Designing a nanobody against a DUF59 protein

An isoleucine in a loop, bordered by acidic side chains, marked the binding site on this DUF59 domain-containing protein from a Candidatus Woesearchaeota archaeon. Every structure and binding effect described here was predicted by computation, not measured.

Target sequence: MISKKELIEIFEDVIDPEINIDIWTMGLIYDYKIEKDRVWIKMTFTTPTCPFGPELIEEIKSKVLNKGLEFCDIDITFEPPWKPSEDLKEMLGIVD

Starting nanobody, the first lead: QVQLQESGGGLVQAGGSLRLSCAASGSVSSRYTLTWYRQAPGKQREWVATMNKRGVPIYASSVEGRFTLSRDNAKNTVYLQMNSLKPEDTAVYYCNLRQGGDNYWGQGTQVTVSS

In silico complex, binder last:
Amino acid sequence: MISKKELIEIFEDVIDPEINIDIWTMGLIYDYKIEKDRVWIKMTFTTPTCPFGPELIEEIKSKVLNKGLEFCDIDITFEPPWKPSEDLKEMLGIVD
Amino acid sequence: QVQLQESGGGLVQAGGSLRLSCAASGSVSSRYTLTWYRQAPGKQREWVATMNKRGVPIYASSVEGRFTLSRDNAKNTVYLQMNSLKPEDTAVYYCNLRQGGDNYWGQGTQVTVSS
């Protein structure tokens, strides 16, 4: 069984190649559920046409399964549309 | 627990160079994000540069081409090489380290650039 902290560390190790910031800090992870042998993840991308989406999904799945889990299920949604997280705005000095 | 210590600040003439250091001690992983911020008196804190977990640097447009990040993993230290310094670079510079969802801050180092 993976811990919450271990799962967040995986998200922090997955880098969005367009801005070079990890997907956790960007706020791309909307929800997750941890069970004994599986993880469910609900996430988004900055746009629906992200060309790196399949590669990012495979990277997340690979890292989760390498922790010894049997299943990693990823649901992609664009509802709500992605907005930069408050942490990302503060980190990069973005003003709405 | 992680502790950060900035060093290398000081007084320099415009056009000069300084190298700041952010030394990390304690429970430091090999996979952290390190960010430099700066804050001048009466101004909001400003992002300067970030080195992501893969060691790739990202720079604010105001410093790109003049500042360079590098990392020495043996010393758990990240350097900010600041060249072609301008009076508007005058600020207290802070490093921030992020790992495992936690944030750690240094106490800051003063950089003063005179004209």

Numbering ran sequentially along each chain, without an antibody scheme. The binder's CDR2 lay against target Ile15, Asn20 and Ile21, its CDR3 met target Glu12, and its framework reached target Glu90 and Met91.

Introduced into the starting design, G100R produced a predicted loss in binding. The backbone of Gly100, in CDR3, had hydrogen-bonded to target Glu12, but the mutant had no reliable docking. Arginine may have been too bulky so close to the target helix, despite its complementary charge.

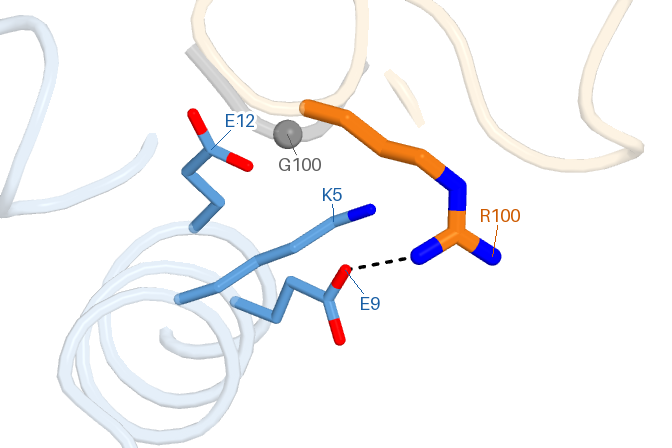
G100R near target Lys5, Glu9 and Glu12, with the old side chain gray, the new one orange and target residues blue. Throughout, dashed lines are the polar contacts of just the one model drawn; the text counts only contacts that most of the models share.

Swapping in K53V gave a far stronger predicted binder, which became the current lead. Lys53, in CDR2, had lain against target Glu12 and Asp13, forming a salt bridge with the former. Valine rested on target Ile15 instead, suggesting that a compact nonpolar contact was worth more than the ion pair.

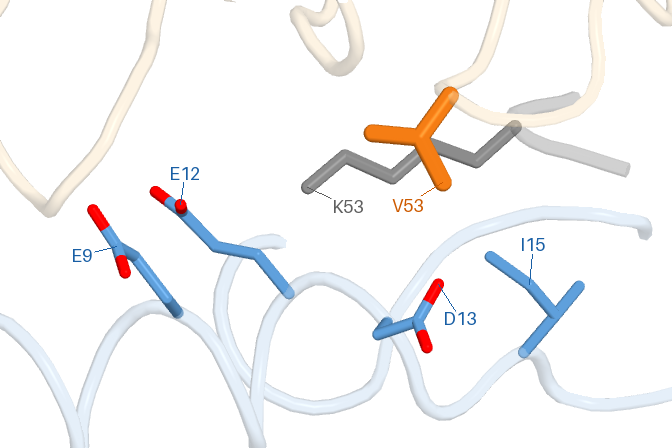
K53V beside target Glu9, Glu12, Asp13 and Ile15.

With R54S+R98S, the complex was predicted to form far less readily. Binder Arg54 had hydrogen-bonded to the backbone of target Asp13 and leaned on Ile15, while binder Arg98 had grazed target Thr25. No dependable pose emerged, and either shortening could have been responsible.

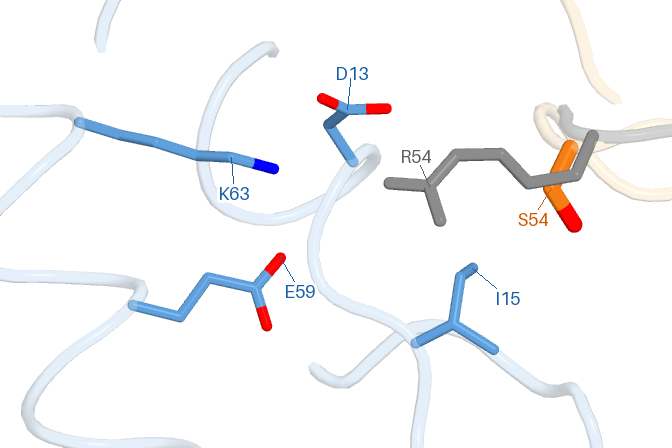
R54S overlaid on the earlier pose, near target Asp13, Ile15, Glu59 and Lys63.

R54N, compared with the current lead, produced about equivalent predicted binding and was not kept. Asparagine lost the hydrogen bond and only brushed target Ile15. Removing a positive charge near target Lys63 may have offset those losses.

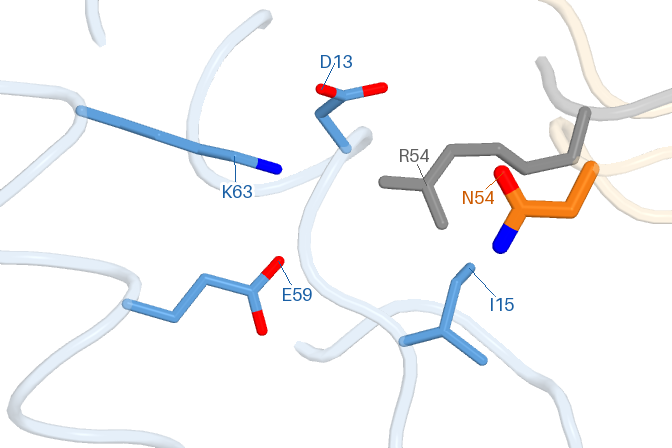
R54N near target Asp13, Ile15, Glu59 and Lys63.

The I58L+G101R mutant was assessed next, and its predicted binding was much worse. Binder Ile58 had rested on target Asn20 and Ile21, and the backbone of binder Gly101 had bonded to target Glu12. The model found no convincing fit, perhaps because of altered branching at 58 or crowding at 101.

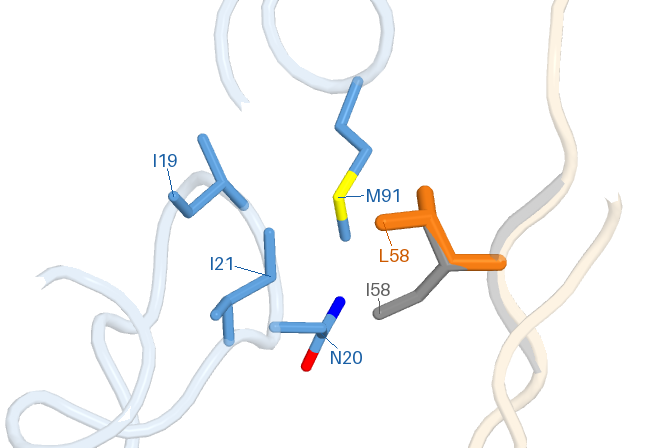
I58L overlaid on the earlier pose, near target Ile19, Asn20, Ile21 and Met91.

The Q99D+G101L mutant was predicted to engage the target far less strongly than the current lead, and its placement was uncertain. Binder Gln99 had only skimmed target Glu12. Aspartate could have repelled that acid, or leucine could have disturbed the backbone bond to it from Gly101.

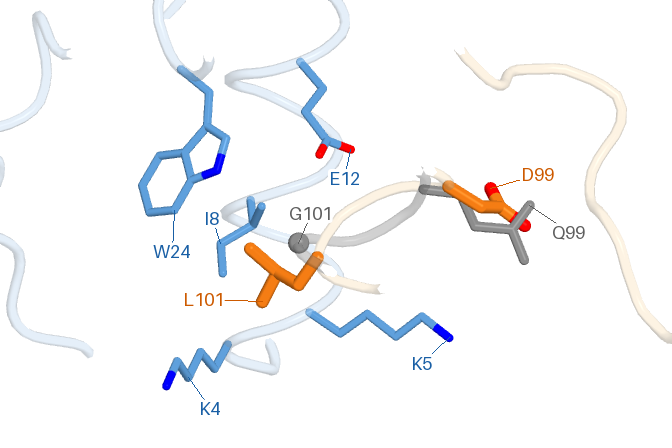
Q99D+G101L overlaid on the earlier pose, near target Lys5, Ile8, Glu12 and Trp24.

Introducing V56N produced a loss in predicted binding. Val56, in CDR2, had sat against target Asn20, which the new asparagine hardly reached, so nonpolar packing seemed useful even against this polar residue. Binder Arg31 also switched its salt bridge from target Asp13 to Glu9.

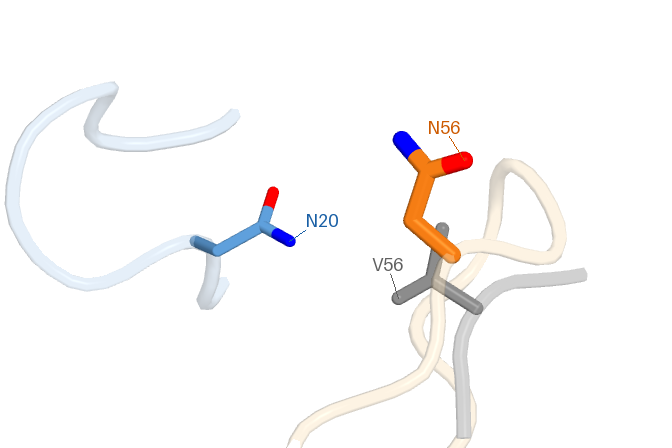
V56N beside target Asn20.

Swapping in L34G+V56I gave a stronger predicted binder and a new current lead. Binder Ile56 kept the contact with target Asn20, although binder Ile58 lost it. In the framework, Tyr37 gained a hydrogen bond and Arg45 a salt bridge to target Asp87, and the Trp47 backbone bonded to target Glu90. Position 34, in CDR1, made no lasting contact before or after. The binder may have settled differently, but neither mutation could be credited alone.

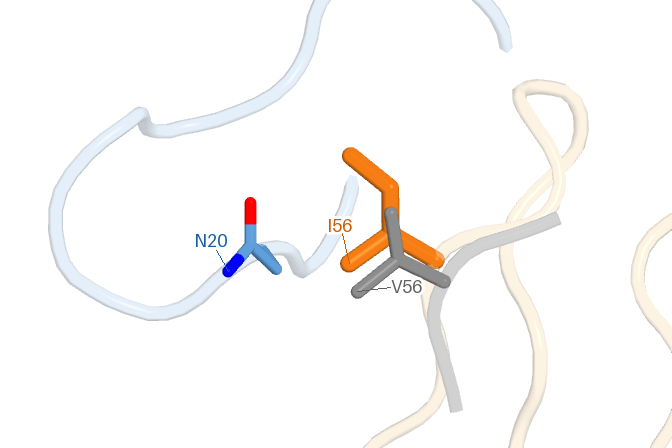
V56I beside target Asn20.

With G100A, the complex was expected to form about as readily, and the lead stood. Alanine kept the backbone bond to target Glu12 and added contacts with target Lys5 and Glu9. There was apparently room for a methyl group, but no clear reward.

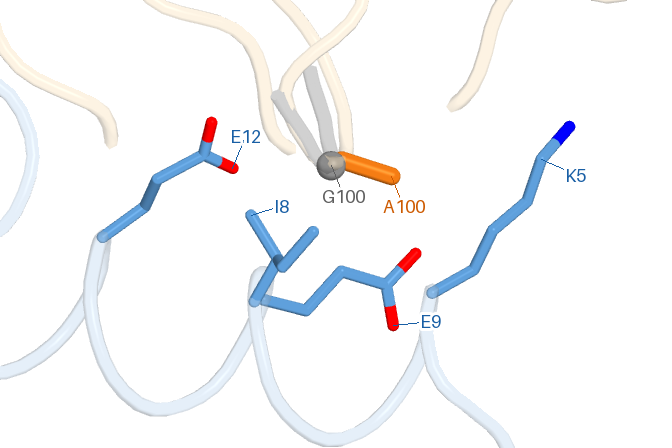
G100A beside target Lys5, Ile8, Glu9 and Glu12.

I56L+I58M, compared with the current lead, produced much looser predicted binding. Binder Leu56 lost target Asn20, while binder Met58 kept target Ile21 and exchanged Met91 for Asn20. The framework's bonds to target Asp87 and the Glu90 backbone-mediated link disappeared, despite new side-chain contacts with Glu90. The two β-branched isoleucines may have held the binder in a better register.

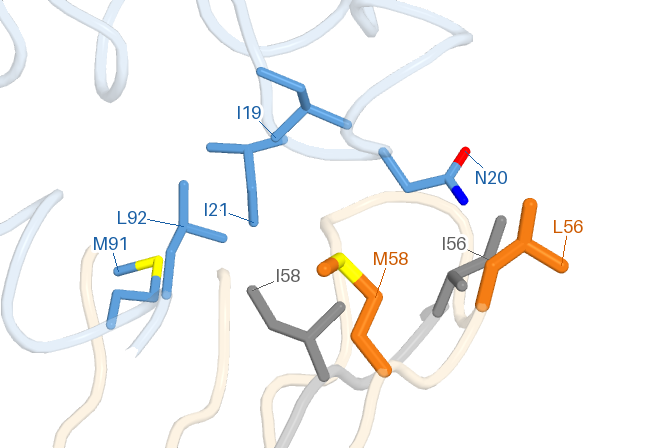
I56L+I58M near target Ile19, Asn20, Ile21, Met91 and Leu92.

The R31L+I58S mutant was judged much worse in predicted binding and had no trustworthy pose. It removed both the salt bridge from binder Arg31 to target Asp13 and the packing of binder Ile58 on target Ile21 and Met91. Serine was plausibly too small and polar for that greasy patch.

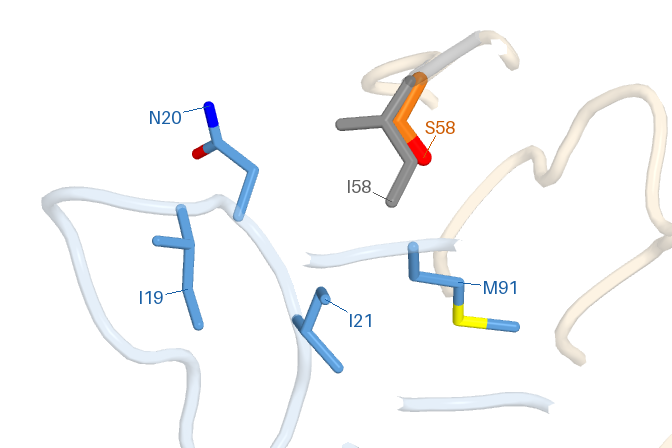
I58S overlaid on the earlier pose, near target Ile19, Asn20, Ile21 and Met91.

The R31N+T50F mutant was predicted to engage the target more strongly and became the current lead. Thr50, in CDR2, had scarcely reached target Met91, whereas phenylalanine spanned target Ile21, Thr25 and Met91. Binder Asn31 gave up the salt bridge to target Asp13 and just grazed Glu9. The ring filling a largely nonpolar gap was the likelier benefit, though it was not tested alone.

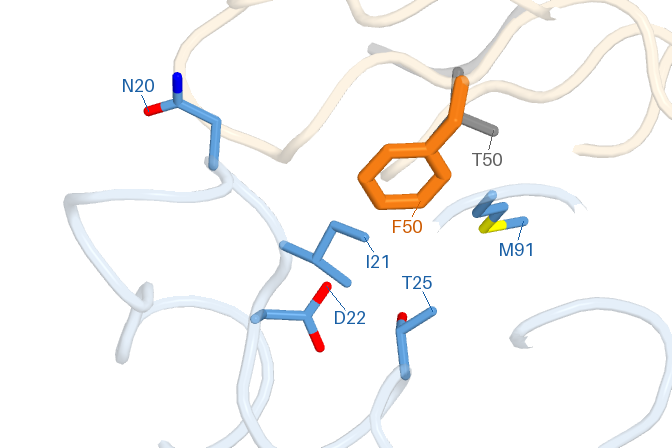
T50F near target Asn20, Ile21, Asp22, Thr25 and Met91.

Introduced into this lead, R54L produced a large predicted loss in binding, with no credible docking. Binder Arg54 now formed salt bridges with target Asp13 and Glu59, besides its hydrogen bond and Ile15 contact. Since asparagine had been tolerated earlier, the missing feature may have been polarity more than charge.

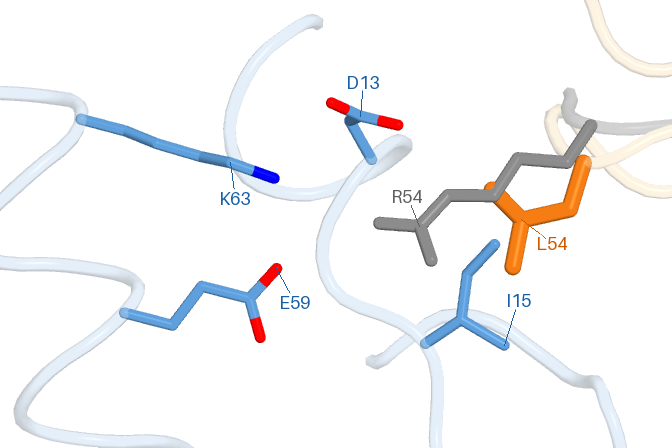
R54L overlaid on the earlier pose, near target Asp13, Ile15, Glu59 and Lys63.

Swapping in F50I+G100P left a far weaker predicted binder without a settled pose. Isoleucine lacked the ring that had covered target Ile21, Thr25 and Met91. Proline, having no backbone NH, could have broken the bond to target Glu12.

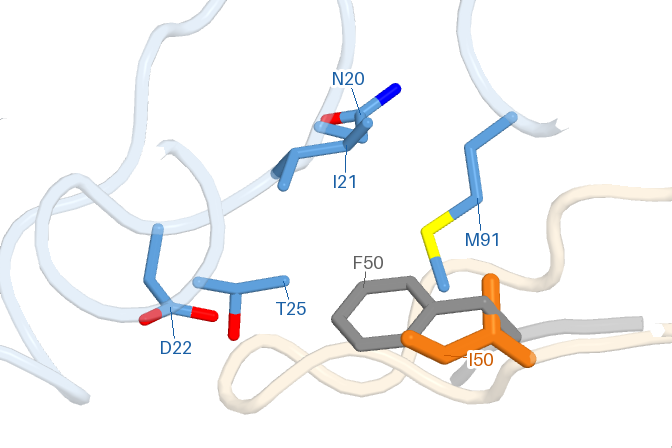
F50I overlaid on the earlier pose, near target Ile21, Thr25 and Met91.

With N52R+R98G, the complex was expected to form far less readily and could not be modelled reliably. Binder Asn52 had touched target Ile15 and bonded to the Asn20 backbone, a niche perhaps too tight for arginine. Glycine also removed the light contacts of binder Arg98 with target Glu12, Trp24 and Thr25.

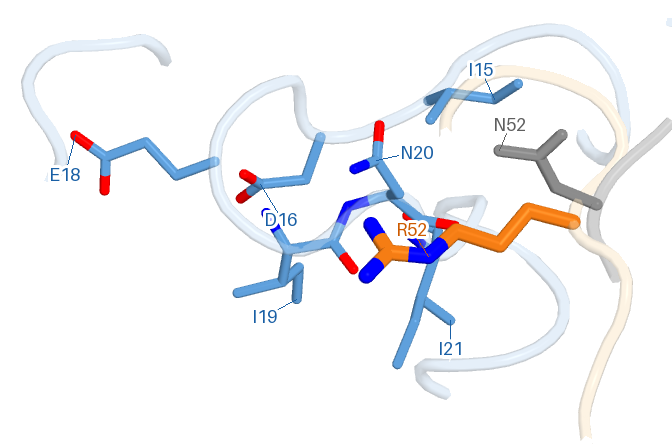
N52R overlaid on the earlier pose, near target Ile15, Asn20 and Ile21.

G101N+D102N produced much looser predicted binding than the current lead, with no clear docking. Binder Asp102 had only brushed target Lys5, while binder Gly101 had bonded to target Glu12. As with the other pairs altering 101, a side chain there may have distorted CDR3.

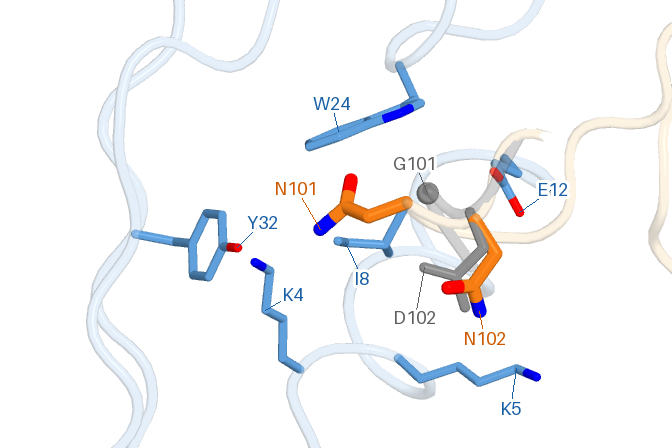
G101N+D102N overlaid on the earlier pose, near target Lys5, Ile8, Glu12 and Trp24.

The R54Y+R98S mutant was judged far worse in predicted binding, and its pose was unresolved. Tyrosine could not reproduce the salt bridges to target Asp13 and Glu59. Yet every mutant lacking binder Arg98 had fared badly, so that residue may have mattered more than its faint contacts suggested.

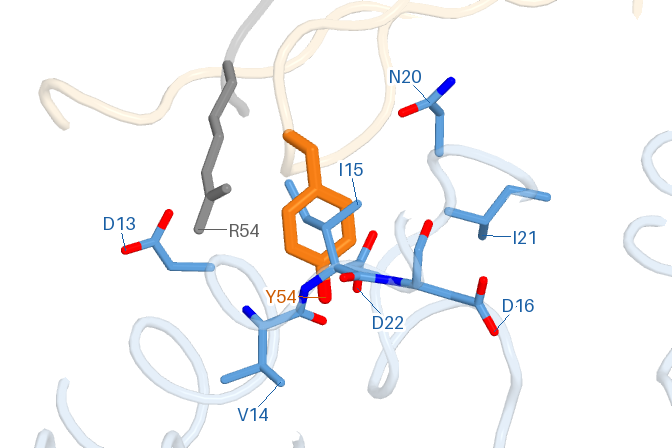
R54Y overlaid on the earlier pose, near target Asp13, Ile15 and Asn20.

The best design carried R31N+L34G+T50F+K53V+V56I. It had a confidently modelled interface and far better predicted binding than the start.

Final sequence: QVQLQESGGGLVQAGGSLRLSCAASGSVSSNYTGTWYRQAPGKQREWVAFMNVRGIPIYASSVEGRFTLSRDNAKNTVYLQMNSLKPEDTAVYYCNLRQGGDNYWGQGTQVTVSS

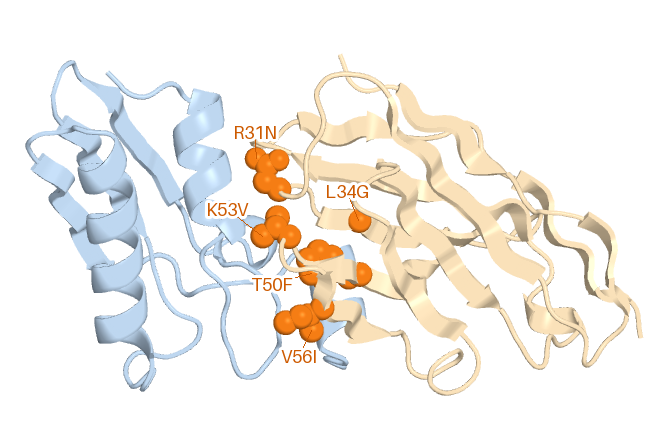
The final complex, with the target pale blue, the binder pale orange and side chains that differ from the start as orange spheres.

The predictions favored a mostly nonpolar CDR2 on this target: an aromatic ring at binder position 50 over target Ile21, Thr25 and Met91, and isoleucines at 56 and 58 against target Asn20 and Ile21. They preferred valine to lysine at 53, even though it finally lay against the acidic target Glu12 and Asp13. Polar anchors surrounded this packing. Binder Asn52 bonded to the target Asn20 backbone, and Arg54 reached target Asp13 and Glu59, though asparagine had served equally in an earlier lead. Framework Tyr37, Arg45 and Trp47 held target Asp87, Glu90 and Met91. In CDR3, glycine or alanine at 100 and glycine at 101 kept the backbone against target Glu12.

The predictions argued against arginine at binder position 100, leucine at 54 and asparagine at 56. Replacing Asn52, Ile58, Arg98 or Gly101 also looked risky, although that evidence came only from paired mutations.